# A nanobody against the loops and strands of a DUF3768 protein

A tyrosine stands next to a proline in a glycine-flecked, acidic loop of the target, a DUF3768 domain-containing protein from Hyphomicrobiales. That loop and the strands beyond it formed the site for a 112-residue nanobody.

Target: MSNDPAIVAKIRELNDQLRTTATGGKIVIVGALSGQPLSEHAAALSHVRRFDKFDEGNDPYGEHDFGAFEIDGQRYHWKIDYFALDEMSGSEHPEDPNVTVRVLSIYYAEDQ

Starting nanobody: EVQLVESGGGLVQAGGSLRLSCVASGITLGSDPMAWYRQPPGNERDWVATIRDGRTRAADSVKGRFTVSRDNAKNTLYLQMNSLEPEDTATYYCWDADYEIWGQGTLVTVSS

The predicted pose of the binder on its target:
């Protein structure tokens, strides 16, 4: 975790890239949502791609690594986690893609 | 029904302290972002402090004086306010990022 504005901006850039372009990391659908039709998966992915509701309340460090949205009364979360290359522990340098596996997970809010 | 209920507000002299509480019902608090906001009389609602995953951040105007904390066993978010100034006079609101809901607010008045 870093308070350095340049490091935070880099983390945000990498997170936005993964969320909006599906590049630079892994996107996984987990929990009960994973068993739903592909049409529901596509709708959830579209909402994640377009997500822009970041503020100090839900994004206090400016990393753009979490969001919640709703489709037809069903609540969803997405979040980005930063793993070391072995994917067994957290990355010590989330701003460095050479040592970080960035994973965006999408799931029903009740499955969190 | 998901609700957030703030309490602990009141009239206090400058330099004094108050502790605000926000009790959540209908949800179990976890690592989700939760925040305090305040609305001074005649002004817009301003961010005060956020807690997420045990990490906290506060607005520069209250840094060092206000501390946000969460007790998940009691489903309660706290705001410890020290060294209060008249400029801290406001209605204080609790907010939850998962449900995107607000409490009803608790009034803090700081007299000189």
């Amino acid at each position: 975790m870093s308070n350095d504005p340049a490091i935070v901006a880099k983390i945000r850039e990498l997170n936005d890239q993964l969320r909006t372009t599906a590049t630079g990391g892994k996107i996984v659908i987990v929990g009960a949502l994973s068993g739903q039709p592909l049409s529901e998966h596509a709708a959830a992915l579209s909402h994640v791609r377009r997500f822009d509701k970041f503020d100090e309340g839900n994004d206090p460090y400016g990393e753009h690594d979490f969001g919640a949205f709703e489709i037809d009364g069903q609540r969803y979360h997405w979040k980005i986690d930063y793993f070391a290359l072995d994917e067994m522990s957290g990355s010590e340098h989330p701003e460095d893609p050479n040592v970080t596996v960035r994973v965006l997970s999408i799931y029903y809010a009740e499955d969190q | 029904e998901v609700q957030l209920v703030e309490s602990g507000g009141g009239l206090v002299q400058a330099g004094g302290s108050l502790r605000l509480s926000c009790v959540a019902s209908g949800i179990t608090l976890g690592s989700d972002p939760m925040a305090w906001y305040r609305q001074p009389p005649g002004n817009e609602r301003d961010w005060v402090a956020t807690i997420r995953d045990g990490r906290t951040r506060a607005a520069d105007s209250v840094k060092g004086r206000f501390t946000v904390s969460r007790d998940n066993a009691k489903n309660t978010l706290y705001l410890q306010m020290n060294s209060l100034e008249p400029e801290d006079t406001a209605t204080y609101y609790c907010w939850d990022a998962d449900y995107e809901i607000w409490g009803q607010g608790t009034l803090v008045t700081v007299s000189s």

Every structure here was computed, and every verdict on binding was drawn from those models, with nothing measured. Residues are numbered sequentially along each chain, without an antibody numbering scheme.

The tyrosine is the target's Y61. At the start, the binder's CDR2 lay along it and reached the target's P60 and D65, while framework residues Y37 and W47 met the target's G57 and E56. CDR1 rested against the target's N58 and F66, and CDR3 extended to its strand residues R75 and H77. Each round made one or more swaps in the running best and was compared with it.

## CDR2 and the target's D65

Round 1 made the CDR2 swap R52K, and predicted affinity rose. The arginine had formed a salt bridge with the target's D65 and leaned on F66. Lysine kept the bridge but lay against P60, and the backbone of binder R55 gained a hydrogen bond to the target's Y61. The slimmer cation may have let CDR2 settle closer to the loop. K52 joined the running best.

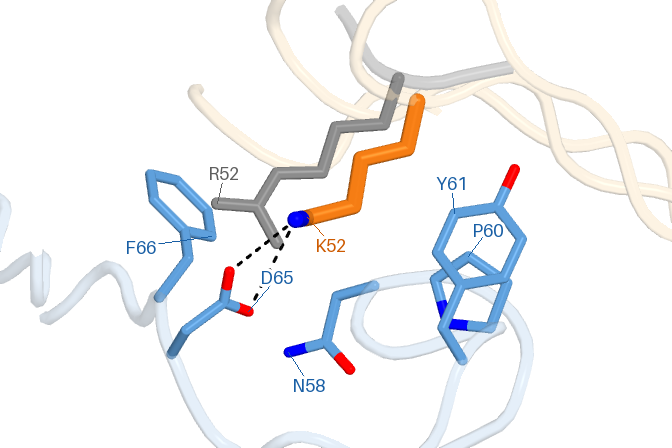
R52K near the target's P60, D65 and F66, with the old side chain gray, the new one orange and target residues blue. Each close-up shows one of several predicted models, with close polar atoms joined by dashes; the discussion ignores those that don't recur across predictions.

Round 2 tried K52E, which scored far below the running best. The model could no longer place the binder with confidence. Glutamate put a negative charge where lysine had paired with the target's D65, probably turning attraction into repulsion, so K52 stayed.

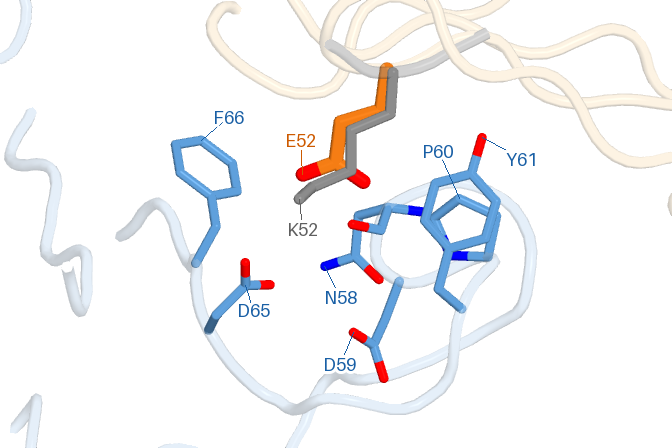
K52E laid onto the earlier design's pose, near the target's P60, Y61 and D65.

## CDR3 on the strands, CDR2 on the loop

Round 3 combined D53E in CDR2 with D98N and Y99W in CDR3, and came out ahead in the prediction. Binder position 53 remained an acid near the target's D65. Asparagine at 98 gave up the aspartate's salt bridge to target R75 but stayed against H77, hydrogen bonding through its own backbone. Tryptophan at 99 traded the tyrosine's hydrogen bond to R75 for broader contact, spanning R75 and the target's helix residues A109 and E110. The larger ring plausibly helped, though no swap was tested alone. All three were carried forward.

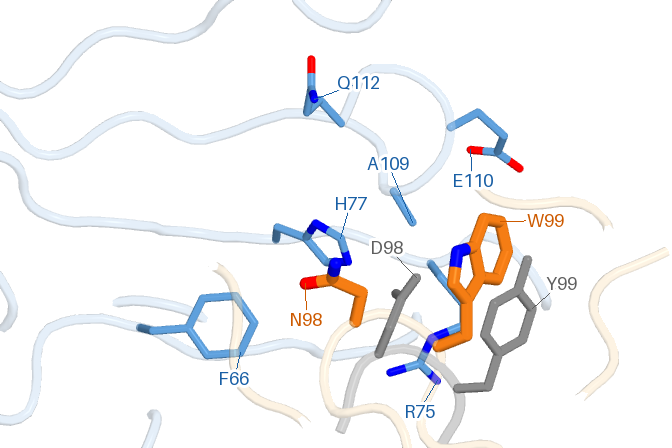
D98N and Y99W beside the target's R75, H77, A109 and E110.

In round 4, K52L was predicted to weaken binding greatly. The lysine had been lying along the target's P60 and Y61 while bridging to D65, and with leucine no reliable pose emerged. Leucine is nonpolar and has no charge to offer, which suggests that avoiding repulsion was not enough here. The swap was dropped.

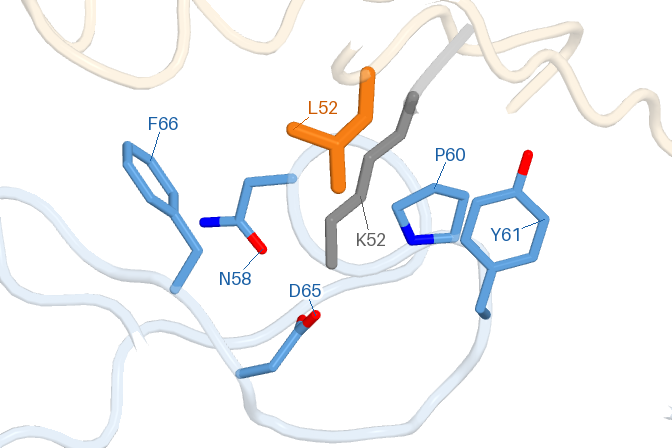
K52L among the target's P60, Y61, D65 and F66.

Round 5 introduced E100Q in CDR3, and the predicted effect was negative. By now the glutamate was forming a salt bridge with the target's R75. Glutamine, similar in shape but neutral, rested against A68 instead. The backbone of binder W99 picked up a hydrogen bond to R75, apparently too little to replace the charge pair. E100 remained.

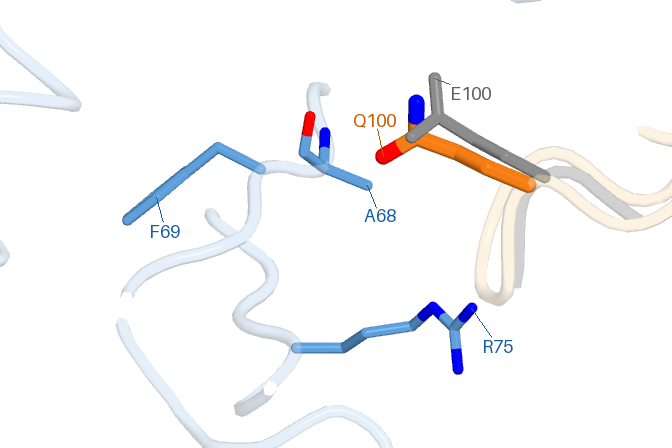
E100Q near the target's A68, F69 and R75.

With N98H, round 6 scored above the running best. Histidine preserved the asparagine's contact and backbone hydrogen bond with the target's H77. It also reached Q112 and A109, hydrogen bonding to the backbone of the latter. A polar ring seemed to suit this spot between strand and helix, and H98 was adopted.

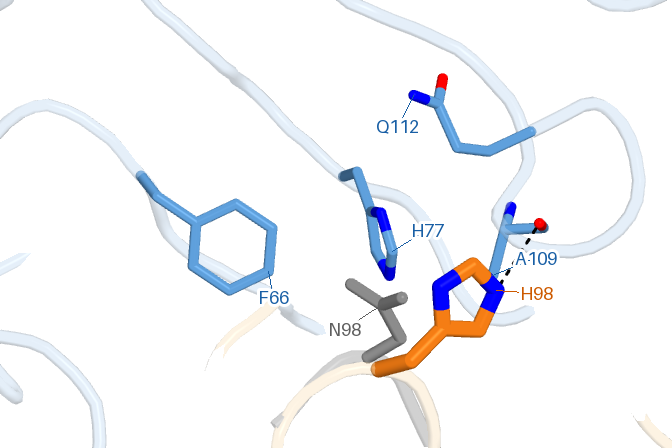
N98H with the target's F66, H77, A109 and Q112.

## CDR1 and the neighboring CDR3

Round 7 tested P33I in CDR1, and predicted affinity fell. Proline and isoleucine both sat against the target's N58 and F66, though the binder's neighboring D32 lost its contact with F66. Removing proline's rigidity may have shifted CDR1, but the contacts offered no firm explanation. The running best kept its proline.

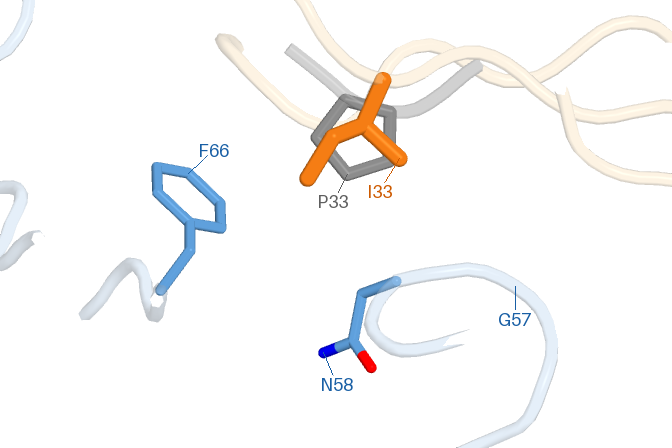
P33I beside the target's G57, N58 and F66.

Round 8 made T28S, also in CDR1, and the prediction was essentially unchanged. Neither side chain made lasting contact with the target, so losing a methyl group probably mattered little. T28 was left in place.

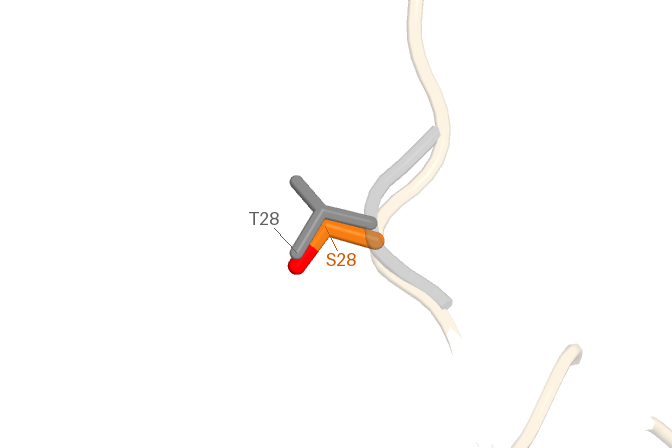
T28S, with no target residue close enough to be drawn.

Round 9 brought together P33L, H98N and W99Y, and came out far behind in the prediction. Leucine at 33 kept contact with the target's N58 but lost F66. Asparagine at 98 held on to H77 and Q112 but no longer reached A109. Tyrosine at 99 met only Q112, abandoning the tryptophan's spread over R75, A109 and E110. Binder W47 also lost its hydrogen bond to the target's E56 backbone. With the interface thinned in several places, no single swap could be blamed, and none was kept.

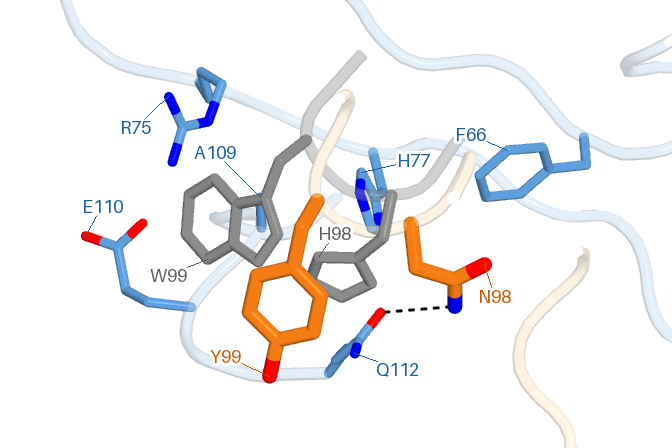
H98N and W99Y near the target's R75, H77, A109, E110 and Q112.

## Around the target's Y61, N58 and F66

Round 10 paired R55N and R57W in CDR2 with A97Y in CDR3, and predicted affinity fell sharply. Binder R55 had touched the target's M1 and Y61 and hydrogen bonded to N3, while binder R57 had held the backbone of P60. A97 had only grazed the target's N58, F66 and A68. The variant found no convincing placement, leaving lost arginine contacts and added bulk as possible causes. The set was discarded.

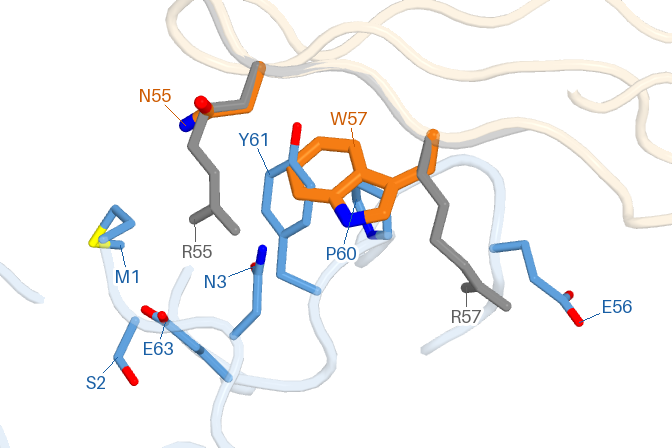
R55N and R57W laid onto the earlier design's pose, near the target's M1, N3, P60 and Y61.

Round 11 made four swaps, P33D, A35N, R55Q and T56L, and scored far below the running best. Again the complex could not be modelled with confidence. Aspartate put a charge where proline had met the target's N58 and F66, and asparagine enlarged a residue just within reach of the target's G57. The CDR2 swaps altered residues whose backbones had hydrogen bonded to target Y61. Any of these could have contributed, and all were left behind.

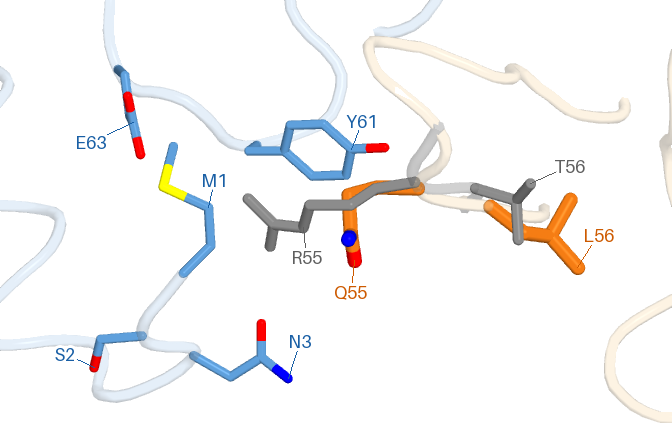
R55Q and T56L laid onto the earlier design's pose, near the target's M1, N3 and Y61.

In round 12, A97V had a strongly negative predicted effect. Valine pressed against the target's N58 and F66, which alanine had only brushed. Meanwhile binder W47 and T50 lost hydrogen bonds to the backbone of the target's E56 and G57. The branched side chain may have nudged the binder out of position, so alanine stayed.

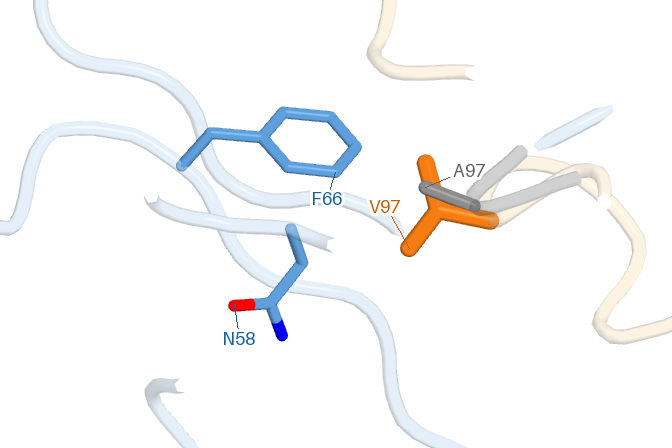
A97V next to the target's N58 and F66.

Round 13 tried A97Y alone, and it came out far behind in the prediction. Alanine's light contact with the target's N58, F66 and A68 gave way to a model with no dependable pose, probably because the ring had no room. This rejected swap was thus enough to reproduce the outcome of round 10, leaving the effect of that round's arginine swaps unknown.

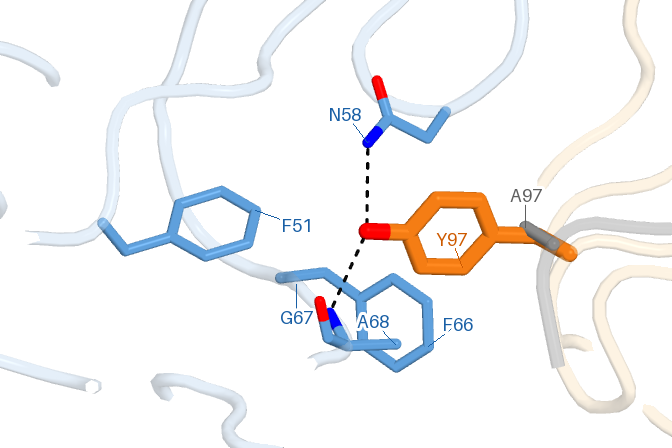
A97Y among the target's F51, N58, F66 and A68.

Round 14 tested E100P, which was predicted to weaken binding. Glutamate had lain against the target's A68 and R75 and bridged to the arginine, whereas proline merely skimmed A68. Binder H98 also lost some contact with the target's A109. As with glutamine, the missing charge pair was the likeliest cause, and E100 was retained.

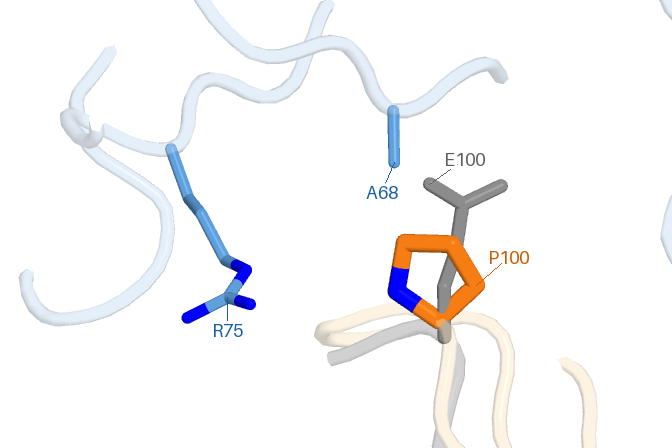
E100P near the target's A68 and R75.

After A97Q in round 15, predicted affinity dropped steeply. Glutamine made fuller contact with the target's N58 and F66 than alanine had, and the contacts showed no loss that would explain the drop. Still, branched, aromatic and flexible polar replacements had all fared poorly, which pointed to size as the problem. A97 stayed.

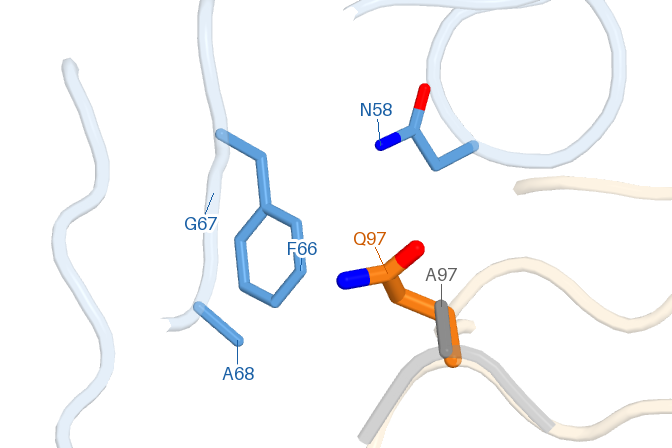
A97Q beside the target's N58, F66, G67 and A68.

## Across the three CDRs

Round 16 combined P33I, E53D, W95Y and H98N, and the predicted effect was positive. Isoleucine at 33 kept proline's contacts with the target's N58 and F66, and position 53 remained an acid near D65. Tyrosine at 95 only grazed the target's G57, where tryptophan had covered G57 and N58. Asparagine at 98 gave up A109 but kept H77, touched F66 and hydrogen bonded to Q112. Binder Y37 and A97 gained contact with the target's G57 and N58, respectively.

A smaller ring at 95 might have let its neighbors settle in, but nothing isolated that swap. P33I had lost ground alone, and histidine had earlier outscored asparagine at 98, so these choices appeared to depend on their surroundings. All four swaps entered the running best.

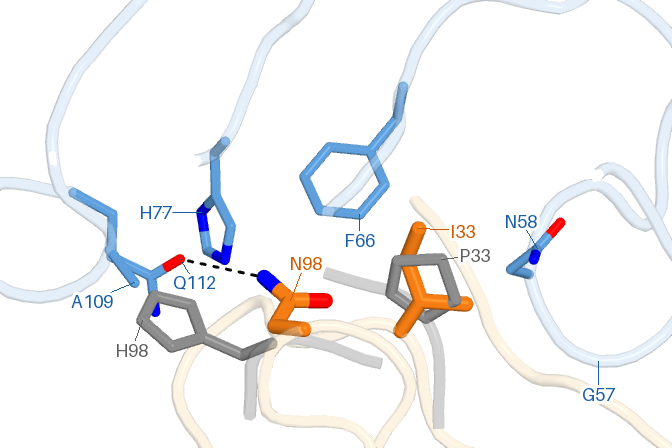
H98N and P33I with the target's N58, F66, H77 and Q112.

Round 17 tried K52D, which scored far below the running best. Aspartate hardly reached the target's P60 and Y61 and could not replace the salt bridge to D65. Binder R55 lost its backbone hydrogen bond to Y61 too. Together with glutamate and leucine, this argued for a long, positive side chain, and lysine was kept.

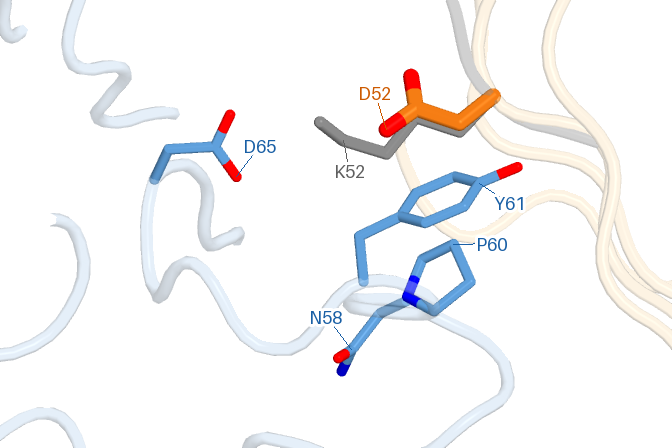
K52D near the target's P60, Y61 and D65.

Round 18 made D32L, T56N and R57K, and came out behind in the prediction. Leucine at 32 lost the aspartate's hydrogen bond to the target's Q112. The new N56 and K57 preserved their predecessors' hydrogen bonds to the target's Y61 and P60, but binder K52 and R55 lost their backbone bonds to Y61. The cost could have come from either CDR, and the swaps were not kept.

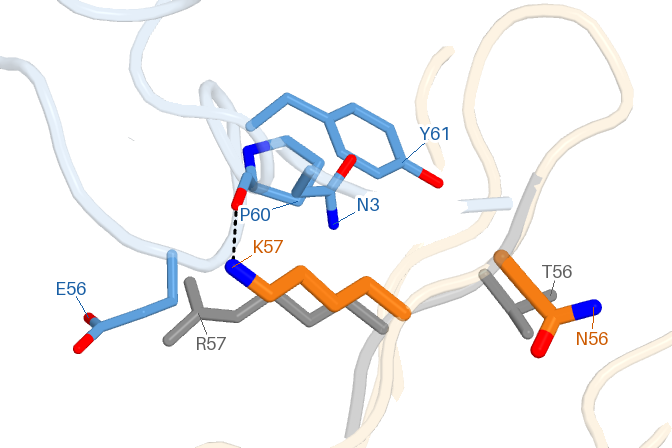
R57K and T56N near the target's N3, E56, P60 and Y61.

In round 19, A35Y was predicted to weaken binding severely. The binder's alanine had sat just within reach of the target's G57, and tyrosine left the model without a trustworthy pose. The ring probably occupied space that the target's loop needed, so A35 remained.

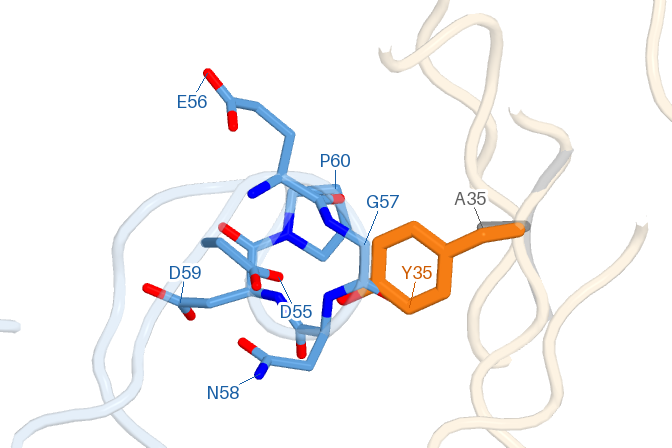
A35Y laid onto the earlier design's pose, beside the target's E56, G57 and N58.

## What this target wants

The best design overall came from round 16. It differed from the start by P33I, R52K, W95Y, D98N and Y99W, scored far above it in the prediction, and had a confidently modelled interface.

Final nanobody: EVQLVESGGGLVQAGGSLRLSCVASGITLGSDIMAWYRQPPGNERDWVATIKDGRTRAADSVKGRFTVSRDNAKNTLYLQMNSLEPEDTATYYCYDANWEIWGQGTLVTVSS

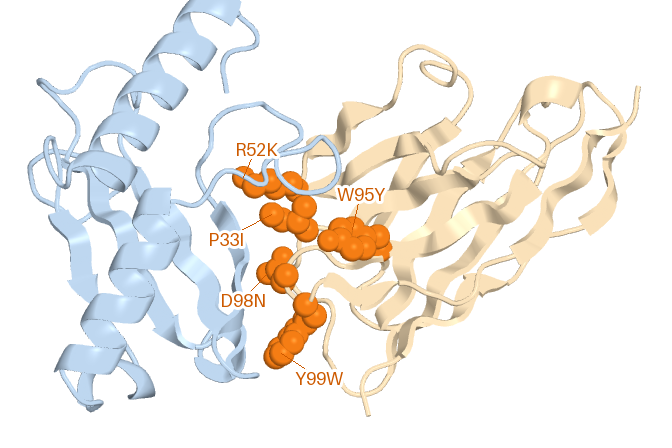
The whole final complex, with the target pale blue, the binder pale orange and side chains that differ from the start as orange spheres.

The predictions favored complementary charges at two binder positions: a cation at 52, preferably lysine, facing the target's D65, and glutamate at 100 facing its R75. Between and around them, the preferred design used hydrogen bonds along the target's loop, with binder Y37, W47 and T50 holding the backbone of E56 and G57, and binder R55, T56 and R57 holding P60 and Y61.

Toward the strands and helix, the models favored designs with tryptophan at 99 across the target's R75, A109 and E110, and a polar histidine or asparagine at 98 against H77. Proline or isoleucine at 33 covered the target's N58 and F66. The better choice at 33 and 98 depended on the accompanying swaps.

The predictions counted against an acid or leucine at binder position 52, a neutral residue at 100, and added bulk at 35 or 97. At those last two positions, where contact with the target looked sparse, they favored leaving alanine alone.